# Reshaping an antibody Fv against a phage head-tail connector protein

The starting design was an antibody Fv that sat across a helical face of the phage gp6-like head-tail connector protein from Bacillaceae and reached into the loops beside it. Every structure here was computed, and every outcome reflects a model's assessment of the interface rather than a measurement.

Target: MDVQTIKIMLGITTDRHDAYLEEVIPLFIDFAKDYCNNRFLVDGEEKLPAGVKLFVAKAIEFNMSPSNLSARSMGDVSYSYETELPESVMRHLKPYRRLRVV

Starting design: VH: QVQLVQSGGGVVQPRRSLRLSCAASGFTVNSYSIHWVRQAPGKGLEWVAVILARTDRKYYADSVKGRFTVSRDNSKNTLYLQMNSLRAEDTSVYYCARGRLQIDSSGDVNRYFDTWGQGTLVTVSS VL: QPVLTQPPSASGSPGQRVTISCSGSSSNIGGDSVNWYQQLPGTAPKLLIYSNNKRPSGVPDRFSGSKSGTSASLAISGLQSEDEAVYYCAAFDSQNPYEIVFGGGTKLTVL

In silico complex, binder last:
């Protein structure tokens, strides 16, 4: 999952946000892994399901929305985790959740 | 409390190597970009390098590219700046700084340093 | 040469208002936000202003920032002796998207 893939998925045609996207994509991937309790490894290689990729794109789209930017804090978490994501975004992860077995 | 505590400075001869350390507390180093900024005696601030959150992607100022390497040890919550082939012009106080990245309501990117280490002096002289 | 241009010095008497300018270009200040750092003598820099005009917790409201076009300004009202420091502007550079560019610094003297 890379900057160009997200730009295509979101219809972003400018390079102005490439550095931002490069930094936040891994953070949302890590969010998805933690939420799903799943590293998404196939033969030691990361392979994200299409629904997880859609989550990452939707989370970034929400995070970049002008209506949400003024509420950001200098936070206790990385800048991509500052706001609660809406259920319409979070629902993309629910099929991929695994129970944690102790 | 968020803190960056630096160590590893000193006096070194030209073309030698030195490693600086930047130990973090109050946050996980893997969750933030960490930058290195230097200040020559009596001079202004100069950006040196960054290691990005999670991915270990690294970027360097042209003045140090090929000679300096940043790294991160998550188990020690510590950043390193490896400085090779040192030159007299590398004499500076070196700071590590925690990077923040924000997009404002106009769509502009704002990258800033919310926490700085105390600085470590490196002197390169014969 | 620093990418951002600041006057090398500024001065004021206690209680006065001082402004410090910062000039850049369309690739930095013109398209991105400006930050200000305060460096007290013998200490590390400290974030003073971010996102053009926002103050972190603990920074008094007598410090304010503004941006217009490719220029930015830091204003210090009610000047106090502890404000004697070097002030740096900084911005993201769209030509080098991971690099932070700094002004040369302005040494503020309180008379």
């Amino acid at each position: 999952m890379d900057v160009q893939t997200i730009k295509i998925m979101l219809g972003i045609t400018t390079d102005r946000h490439d550095a931002y996207l490069e930094e936040v994509i891994p953070l949302f991937i890590d969010f998805a892994k933690d939420y799903c309790n799943n590293r998404f490894l196939v033969d030691g290689e990361e392979k994200l399901p299409a629904g997880v990729k859609l989550f990452v794109a939707k989370a970034i789209e929400f995070n970049m929305s002008p209506s949400n930017l003024s509420a950001r804090s200098m936070g206790d978490v990385s800048y991509s985790y500052e706001t609660e994501l809406p259920e319409s975004v979070m629902r993309h992860l629910k099929p991929y959740r695994r129970l944690r077995v102790v | 409390q968020v803190q960056l505590v630096q160590s590893g400075g000193g006096v070194v001869q030209p073309r030698r190597s030195l490693r600086l350390s930047c130990a973090a507390s109050g946050f996980t180093v893997n969750s933030y970009s960490i930058h290195w900024v230097r200040q020559a005696p009596g001079k202004g601030l100069e950006w040196v390098a960054v290691i990005l959150a999670r991915t270990d992607r690294k970027y360097y100022a042209d003045s140090v590219k090929g000679r300096f390497t940043v790294s991160r040890d998550n188990s020690k919550n510590t950043l390193y700046l490896q400085m090779n082939s040192l030159r007299a012009e590398d004499t500076s106080v070196y700071y590590c700084a925690r990077g923040r990245l924000q997009i404002d309501s106009s769509g502009d990117v704002n990258r800033y340093f919310d926490t700085w280490g105390q600085g470590t002096l490196v002197t390169v002289s014969s | 040469q620093p990418v951002l241009t600041q006057p090398p010095s500024a001065s004021g008497s206690p209680g006065q208002r001082v402004t410090i300018s910062c000039s850049g270009s369309s690739s930095n200040i013109g398209g991105d936000s400006v930050n200000w750092y305060q460096q007290l003598p013998g200490t590390a820099p400290k974030l003073l202003i971010y996102s053009n005009n926002k103050r972190p917790s603990g920074v008094p409201d007598r410090f304010s920032g503004s941006k217009s076009g490719t220029s930015a300004s830091l204003a210090i009202s009610g000047l106090q002796s502890e404000d004697e420091a070097v002030y740096y502007c900084a911005a993201f550079d769209s030509q080098n998207p991971y690099e932070i560019v700094f002004g040369g610094g302005t040494k503020l003297t309180v008379l």

Binder residues carry H: for the heavy chain or L: for the light chain, while target residues have no prefix. Numbering is sequential along each chain and follows no antibody scheme.

The heavy chain supplied most of the interface. CDR-H2 lay along the acidic stretch from E22 to D30, while CDR-H3 set aliphatic side chains against Y20, M64 and L69. From CDR-L3, L:Y98 met A19 and E22.

## Mutant 1: H:L52→F, H:R98→Y, H:D104→Q and H:S105→N

H:L52 in CDR-H2 rested against E22 and E23. In CDR-H3, H:R98 had no lasting target contact, H:D104 grazed L69, and H:S105 grazed P66 and L69.

The mutant ranked lower than the start and could not be placed reliably on the target. Phenylalanine may have been too bulky beside the helix, but any of the swaps could have contributed.

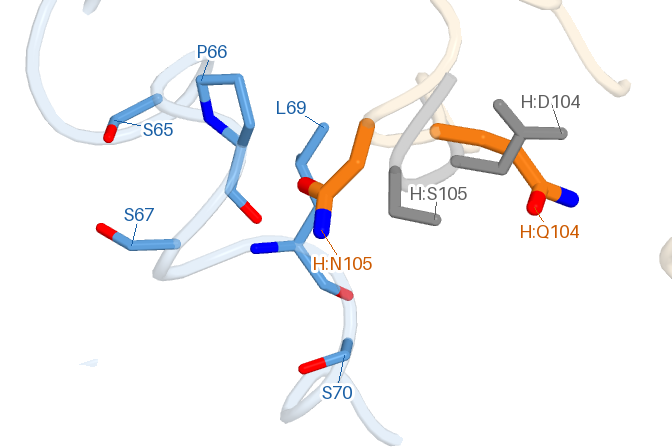
H:S105→N and H:D104→Q are overlaid on the earlier pose near P66 and L69, with old side chains gray, new ones orange and target residues blue. The close-ups each come from a single predicted structure, whose polar contacts are dashed; a bond that most other predictions lack is treated as absent in the text.

## Mutant 2: H:R100→K and H:L101→F

Within CDR-H3, H:R100 brushed V77 and Y79, and H:L101 nestled against Y20, E23 and Y79.

This pair was predicted to bind worse than the start, and no dependable pose emerged. Lysine kept the charge but offered fewer hydrogen-bond donors, while phenylalanine demanded more room. Either change might have unsettled the loop.

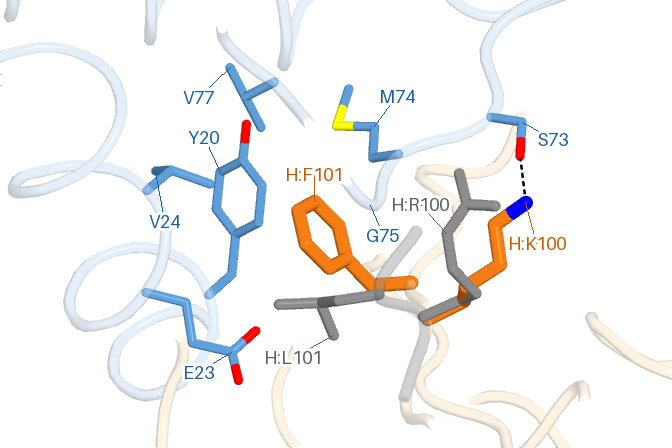
H:L101→F and H:R100→K are shown with Y20, E23 and V77.

## Mutant 3: H:G107→A

H:G107 in CDR-H3 made only glancing contact with H17.

Alanine gave a poorer predicted binder than the start, with an uncertain placement. Since only a methyl group was added, the loop probably needed either the close approach or the backbone angles that glycine allows.

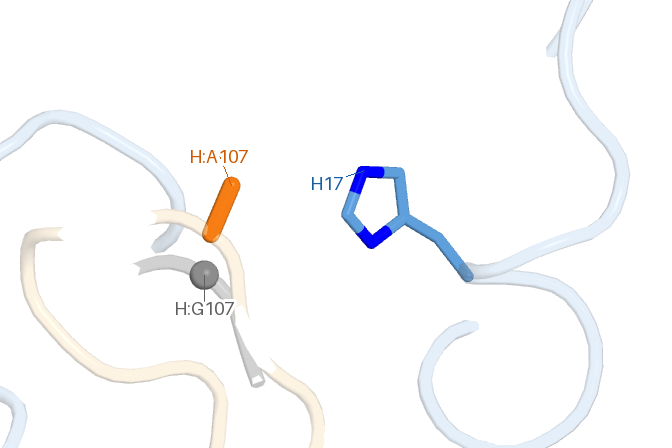
H:G107→A is shown beside H17.

## Mutant 4: H:R54→Y, H:R100→G, H:R111→L and L:Y98→H

H:R54 in CDR-H2 lay over P26 and L27 and formed a salt bridge with D30. In CDR-H3, H:R100 skimmed V77 and Y79, and H:R111 paired with E23. L:Y98 touched A19 and hydrogen-bonded to E22.

The combination ranked lower, so the start remained the running best. No reliable complex was found. Removing three arginines may have weakened attraction to this acidic face, although that did not show that each was needed.

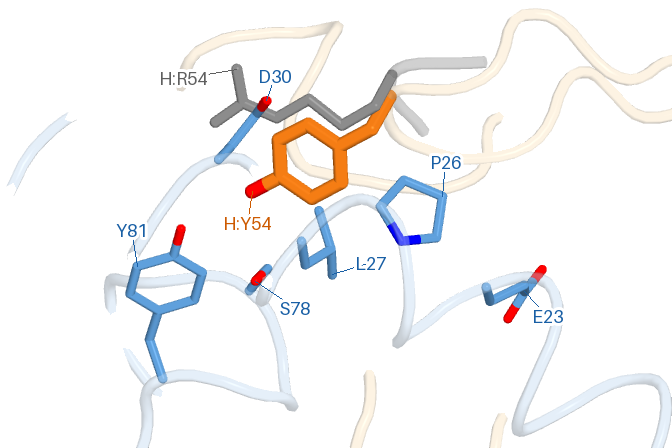
H:R54→Y is overlaid on the earlier pose near P26, L27 and D30.

## Mutant 5: H:L101→I and L:S94→Y

H:L101 contacted Y20, E23 and Y79, whereas L:S94 in CDR-L3 had no consistent partner.

The mutant was predicted to bind better and became the running best. H:I101 kept Y20 and E23 but left Y79, and L:Y94 leaned against R16. Elsewhere, H:Y32 gained D76 and H:V109 gained H17. An aromatic ring suits arginine's flat, charged head, so the tyrosine plausibly extended the interface, though neither swap was tested alone.

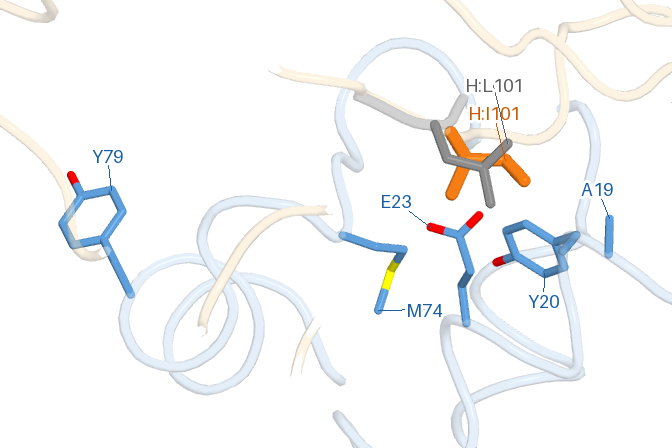
H:L101→I is shown among A19, Y20, E23 and Y79.

## Mutant 6: H:L52→Y and H:I103→M

H:L52 lay against E22 and E23, and H:I103 in CDR-H3 occupied the hydrophobic patch of Y20, M64 and L69.

These swaps ranked far lower than the running best. H:Y52 retained only E23, while H:M103 traded L69 for H17. H:V109 moved from H17 to Y20, H:R54 lost L27, and L:Y98 no longer rested against E22. The larger ring and longer methionine may have nudged their neighbours out of position.

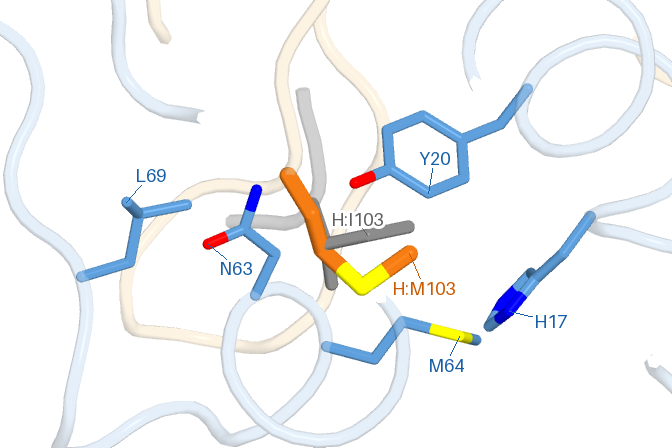
H:I103→M is shown with H17, Y20, M64 and L69.

## Mutant 7: H:Y32→V, H:R57→S, H:D104→H and H:R111→Y

H:Y32 in CDR-H1 touched D76, and H:D104 lay at the edge of L69. Salt bridges joined H:R57 in CDR-H2 to E22 and H:R111 to E23.

The result was a far poorer predicted binder, without a trustworthy pose. Short, neutral serine could not replace the bridge to E22, which was one plausible cause among several.

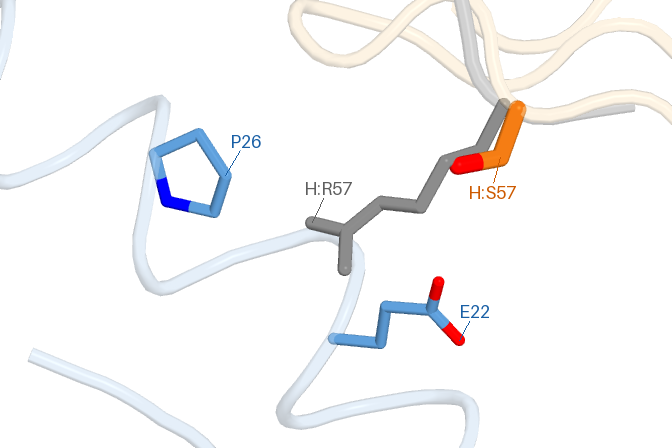
H:R57→S is overlaid on the earlier pose beside E22 and P26.

## Mutant 8: H:Q102→G

H:Q102, between the CDR-H3 residues H:I101 and H:I103, only brushed Y20 and R72.

Glycine ranked higher and was carried forward in the new running best. It lay lightly against Y20, G75 and D76. H:R100 gained a salt bridge with D76, while H:Y32 lost its contact there. Removing the side chain probably gave CDR-H3 the room or flexibility to settle against this target loop.

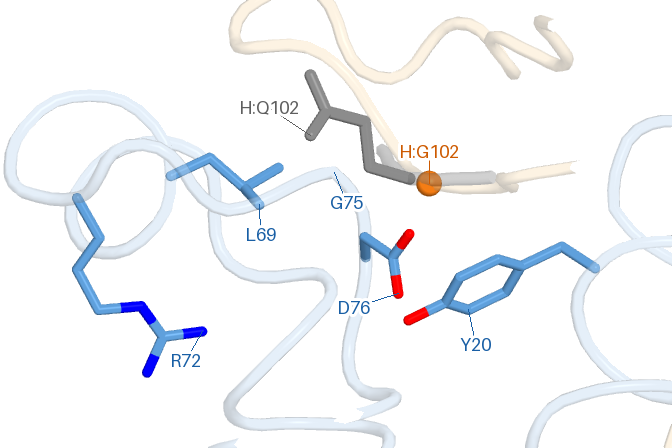
H:Q102→G is shown with Y20, R72, G75 and D76.

## Mutant 9: H:S33→H

H:S33 in CDR-H1 formed a hydrogen bond with E23.

With histidine there, the design was predicted to bind far worse, and its position on the target was unresolved. Histidine can also donate a hydrogen bond, but its ring probably did not fit where the small hydroxyl had reached the glutamate.

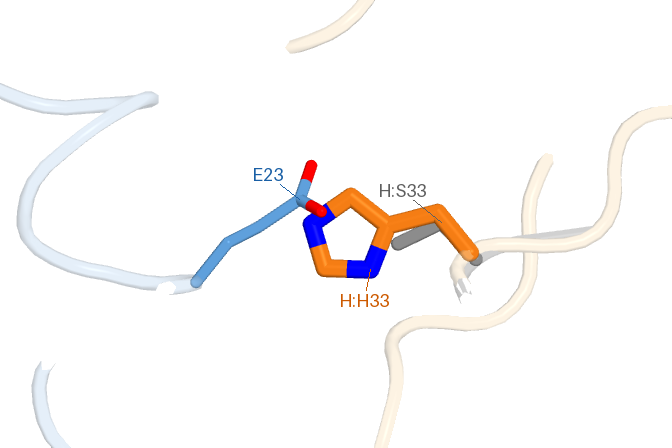
H:S33→H is overlaid on the earlier pose next to E23.

## Mutant 10: H:I103→E

In the running best, H:I103 pressed against Y20 and L69.

This single swap ranked far lower and yielded no credible pose. Burying a carboxylate strips away its water, and this hydrophobic patch likely offered little in return. Extra negative charge may also have been repelled by the acidic surface nearby.

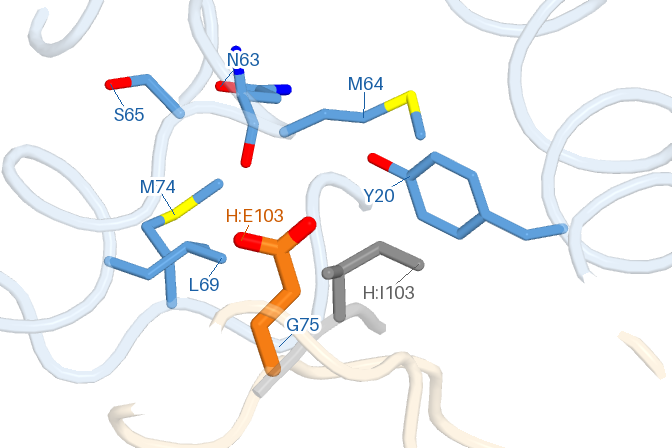
H:I103→E is overlaid on the earlier pose among Y20, M64 and L69.

## Mutant 11: H:R54→Y, H:G102→I, H:I103→V and H:D108→E

H:R54 covered P26 and L27 and bridged to D30. In CDR-H3, H:G102 skimmed Y20, G75 and D76, H:I103 met Y20 and L69, and H:D108 formed a salt bridge with R16.

The mutant was a poorer predicted binder, and its pose shifted. H:Y54 kept the same neighbours, with a hydrogen bond to D30 replacing the salt bridge. H:I102 grazed only Y20, H:V103 met H17, Y20 and M64, and H:E108 disengaged.

H:I101 gained a backbone hydrogen bond to Y81, L:D32 paired with R16, and L:P97 reached A19. However, H:R100 lost its bridge to D76 and H:V109 left H17. The new contacts apparently did not repay the losses, and no single swap could be blamed.

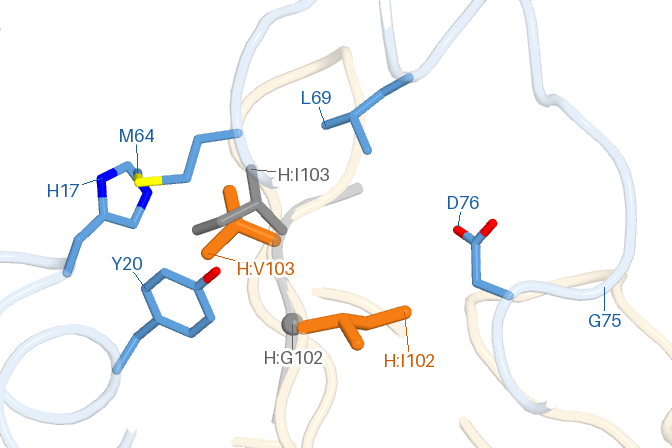
H:I103→V and H:G102→I are shown with H17, Y20, M64 and D76.

## Mutant 12: H:N30→R, H:Y32→F, H:I103→L and H:R111→L

In CDR-H1, H:N30 had no regular partner and H:Y32 rested on S78. H:I103 contacted Y20 and L69, and H:R111 bridged to E23.

This set produced a better predicted binder, which became the running best. H:R30 formed a salt bridge with the target's D30, and H:F32 stayed on S78. H:L103 covered Y20, M64 and L69, and its backbone hydrogen-bonded to that of G75. H:L111 made no lasting contact. H:Y59 settled against E22, while L:Y98 left E22 to lie on E23 and hydrogen-bond to the A19 backbone.

The H:R111 bridge was therefore dispensable in this setting. The new charge pair and leucine's fit may both have helped, but their shares could not be separated.

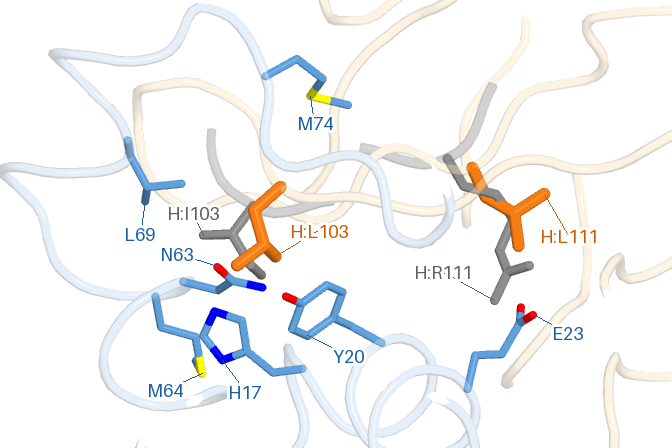
H:I103→L and H:R111→L are shown with Y20, E23, M64 and L69.

## Mutant 13: H:R57→K, H:S105→R, L:S33→G and L:Y98→S

H:R57 paired with E22, H:S105 grazed L69, and L:S33 in CDR-L1 had no stable contact. L:Y98 covered A19 and E23 and bonded to the A19 backbone.

The mutant was predicted to bind far worse and had no well-defined placement. Serine could supply neither tyrosine's surface nor its reach, a likely cost, although lysine may also have been a poor substitute opposite E22.

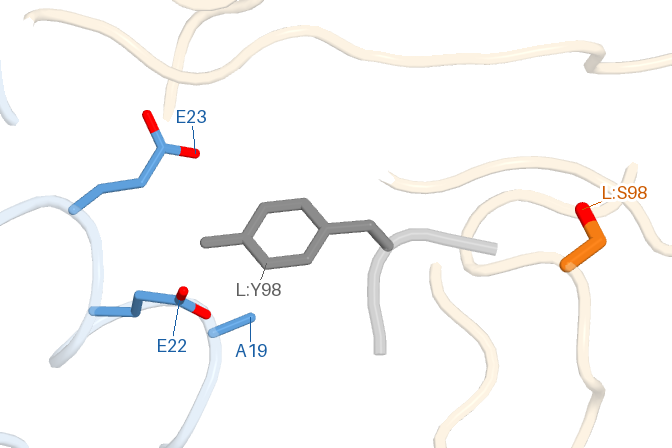
L:Y98→S is overlaid on the earlier pose near A19, E22 and E23.

## Mutant 14: H:I101→V, H:G107→R, H:V109→I and H:Y112→R

All four swaps lay in CDR-H3. H:I101 touched A19, Y20, E23 and V77, sharing a backbone hydrogen bond with V77. The H:G107 backbone bonded to H17, H:V109 rested against H17, and H:Y112 hydrogen-bonded to D76.

The altered loop ranked far lower, leaving no reliable contacts to inspect. Losing the glycine was a reasonable suspect, given the earlier alanine result, but the other swaps also changed residues that engaged the target.

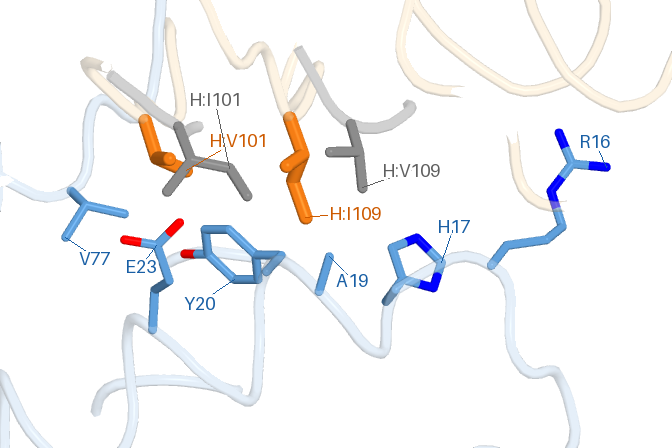
H:I101→V and H:V109→I are overlaid on the earlier pose near H17, Y20, E23 and V77.

## Mutant 15: H:S105→V, H:D108→E, L:Y94→R and L:Y98→H

H:S105 skimmed L69, and L:Y98 held A19 and E23. H:D108 and L:Y94 both engaged R16, through a salt bridge and side-chain packing respectively.

A far poorer predicted binder resulted, with no convincing pose. Arginine at L:94 may have repelled R16. H:D108→E and L:Y98→H had each appeared in an earlier lower-ranking mutant, but neither was ever isolated.

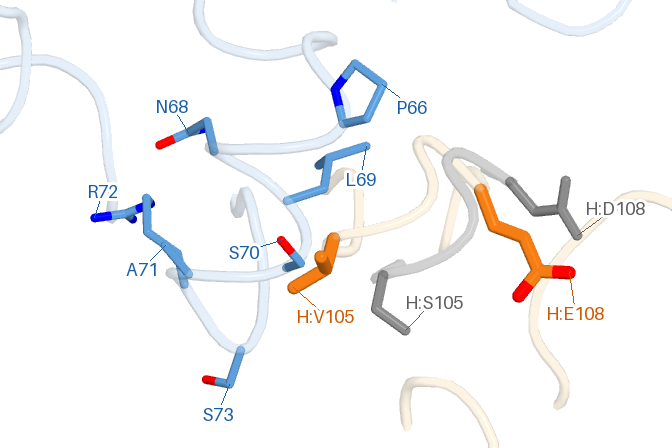
H:S105→V and H:D108→E are overlaid on the earlier pose, with P66, L69 and R72 drawn.

## The final design

Mutant 12 was the best overall, carrying H:N30→R, H:Y32→F, H:L101→I, H:Q102→G, H:I103→L, H:R111→L and L:S94→Y. It ranked far higher than the start, although its interface was predicted with only moderate confidence.

Final design: VH: QVQLVQSGGGVVQPRRSLRLSCAASGFTVRSFSIHWVRQAPGKGLEWVAVILARTDRKYYADSVKGRFTVSRDNSKNTLYLQMNSLRAEDTSVYYCARGRIGLDSSGDVNLYFDTWGQGTLVTVSS VL: QPVLTQPPSASGSPGQRVTISCSGSSSNIGGDSVNWYQQLPGTAPKLLIYSNNKRPSGVPDRFSGSKSGTSASLAISGLQSEDEAVYYCAAFDYQNPYEIVFGGGTKLTVL

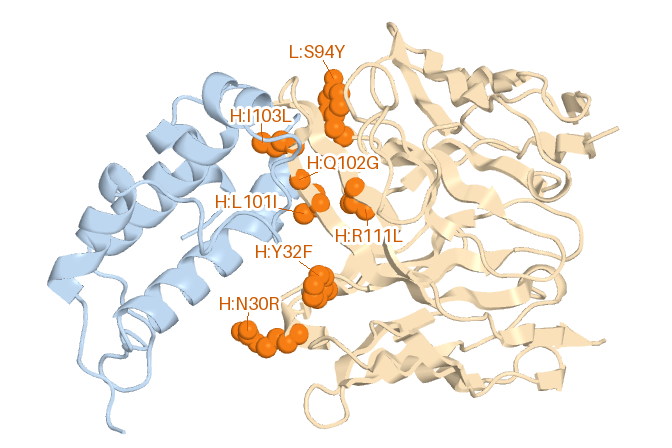
The final complex is shown with the target pale blue, the binder pale orange and side chains that differ from the start as orange spheres.

## What the predictions favored

At the centre, the predictions favored aliphatic side chains around Y20: isoleucine at H:101 and leucine at H:103, the latter also reaching M64 and L69. Their backbones bonded to V77 and G75. Single swaps supported glycine at H:102 and H:107, and a small serine at H:33 facing E23.

Around this centre, the favored design matched the target's charges. H:R30 and H:R54 met D30, H:R57 met E22, H:R100 met D76, and H:D108 met R16. Tyrosines at H:59, H:112, L:94 and L:98 added packing or hydrogen bonds. These preferences rested on modelled contacts and grouped swaps, so they were less certain individually.

The clearest things to avoid were a negative charge at H:103, a bulky ring at H:33 and even a small side chain at H:107. Aromatic residues at H:52 and replacements of H:R54, H:R57 or L:Y98 appeared only in lower-ranking mutants, though always alongside other swaps.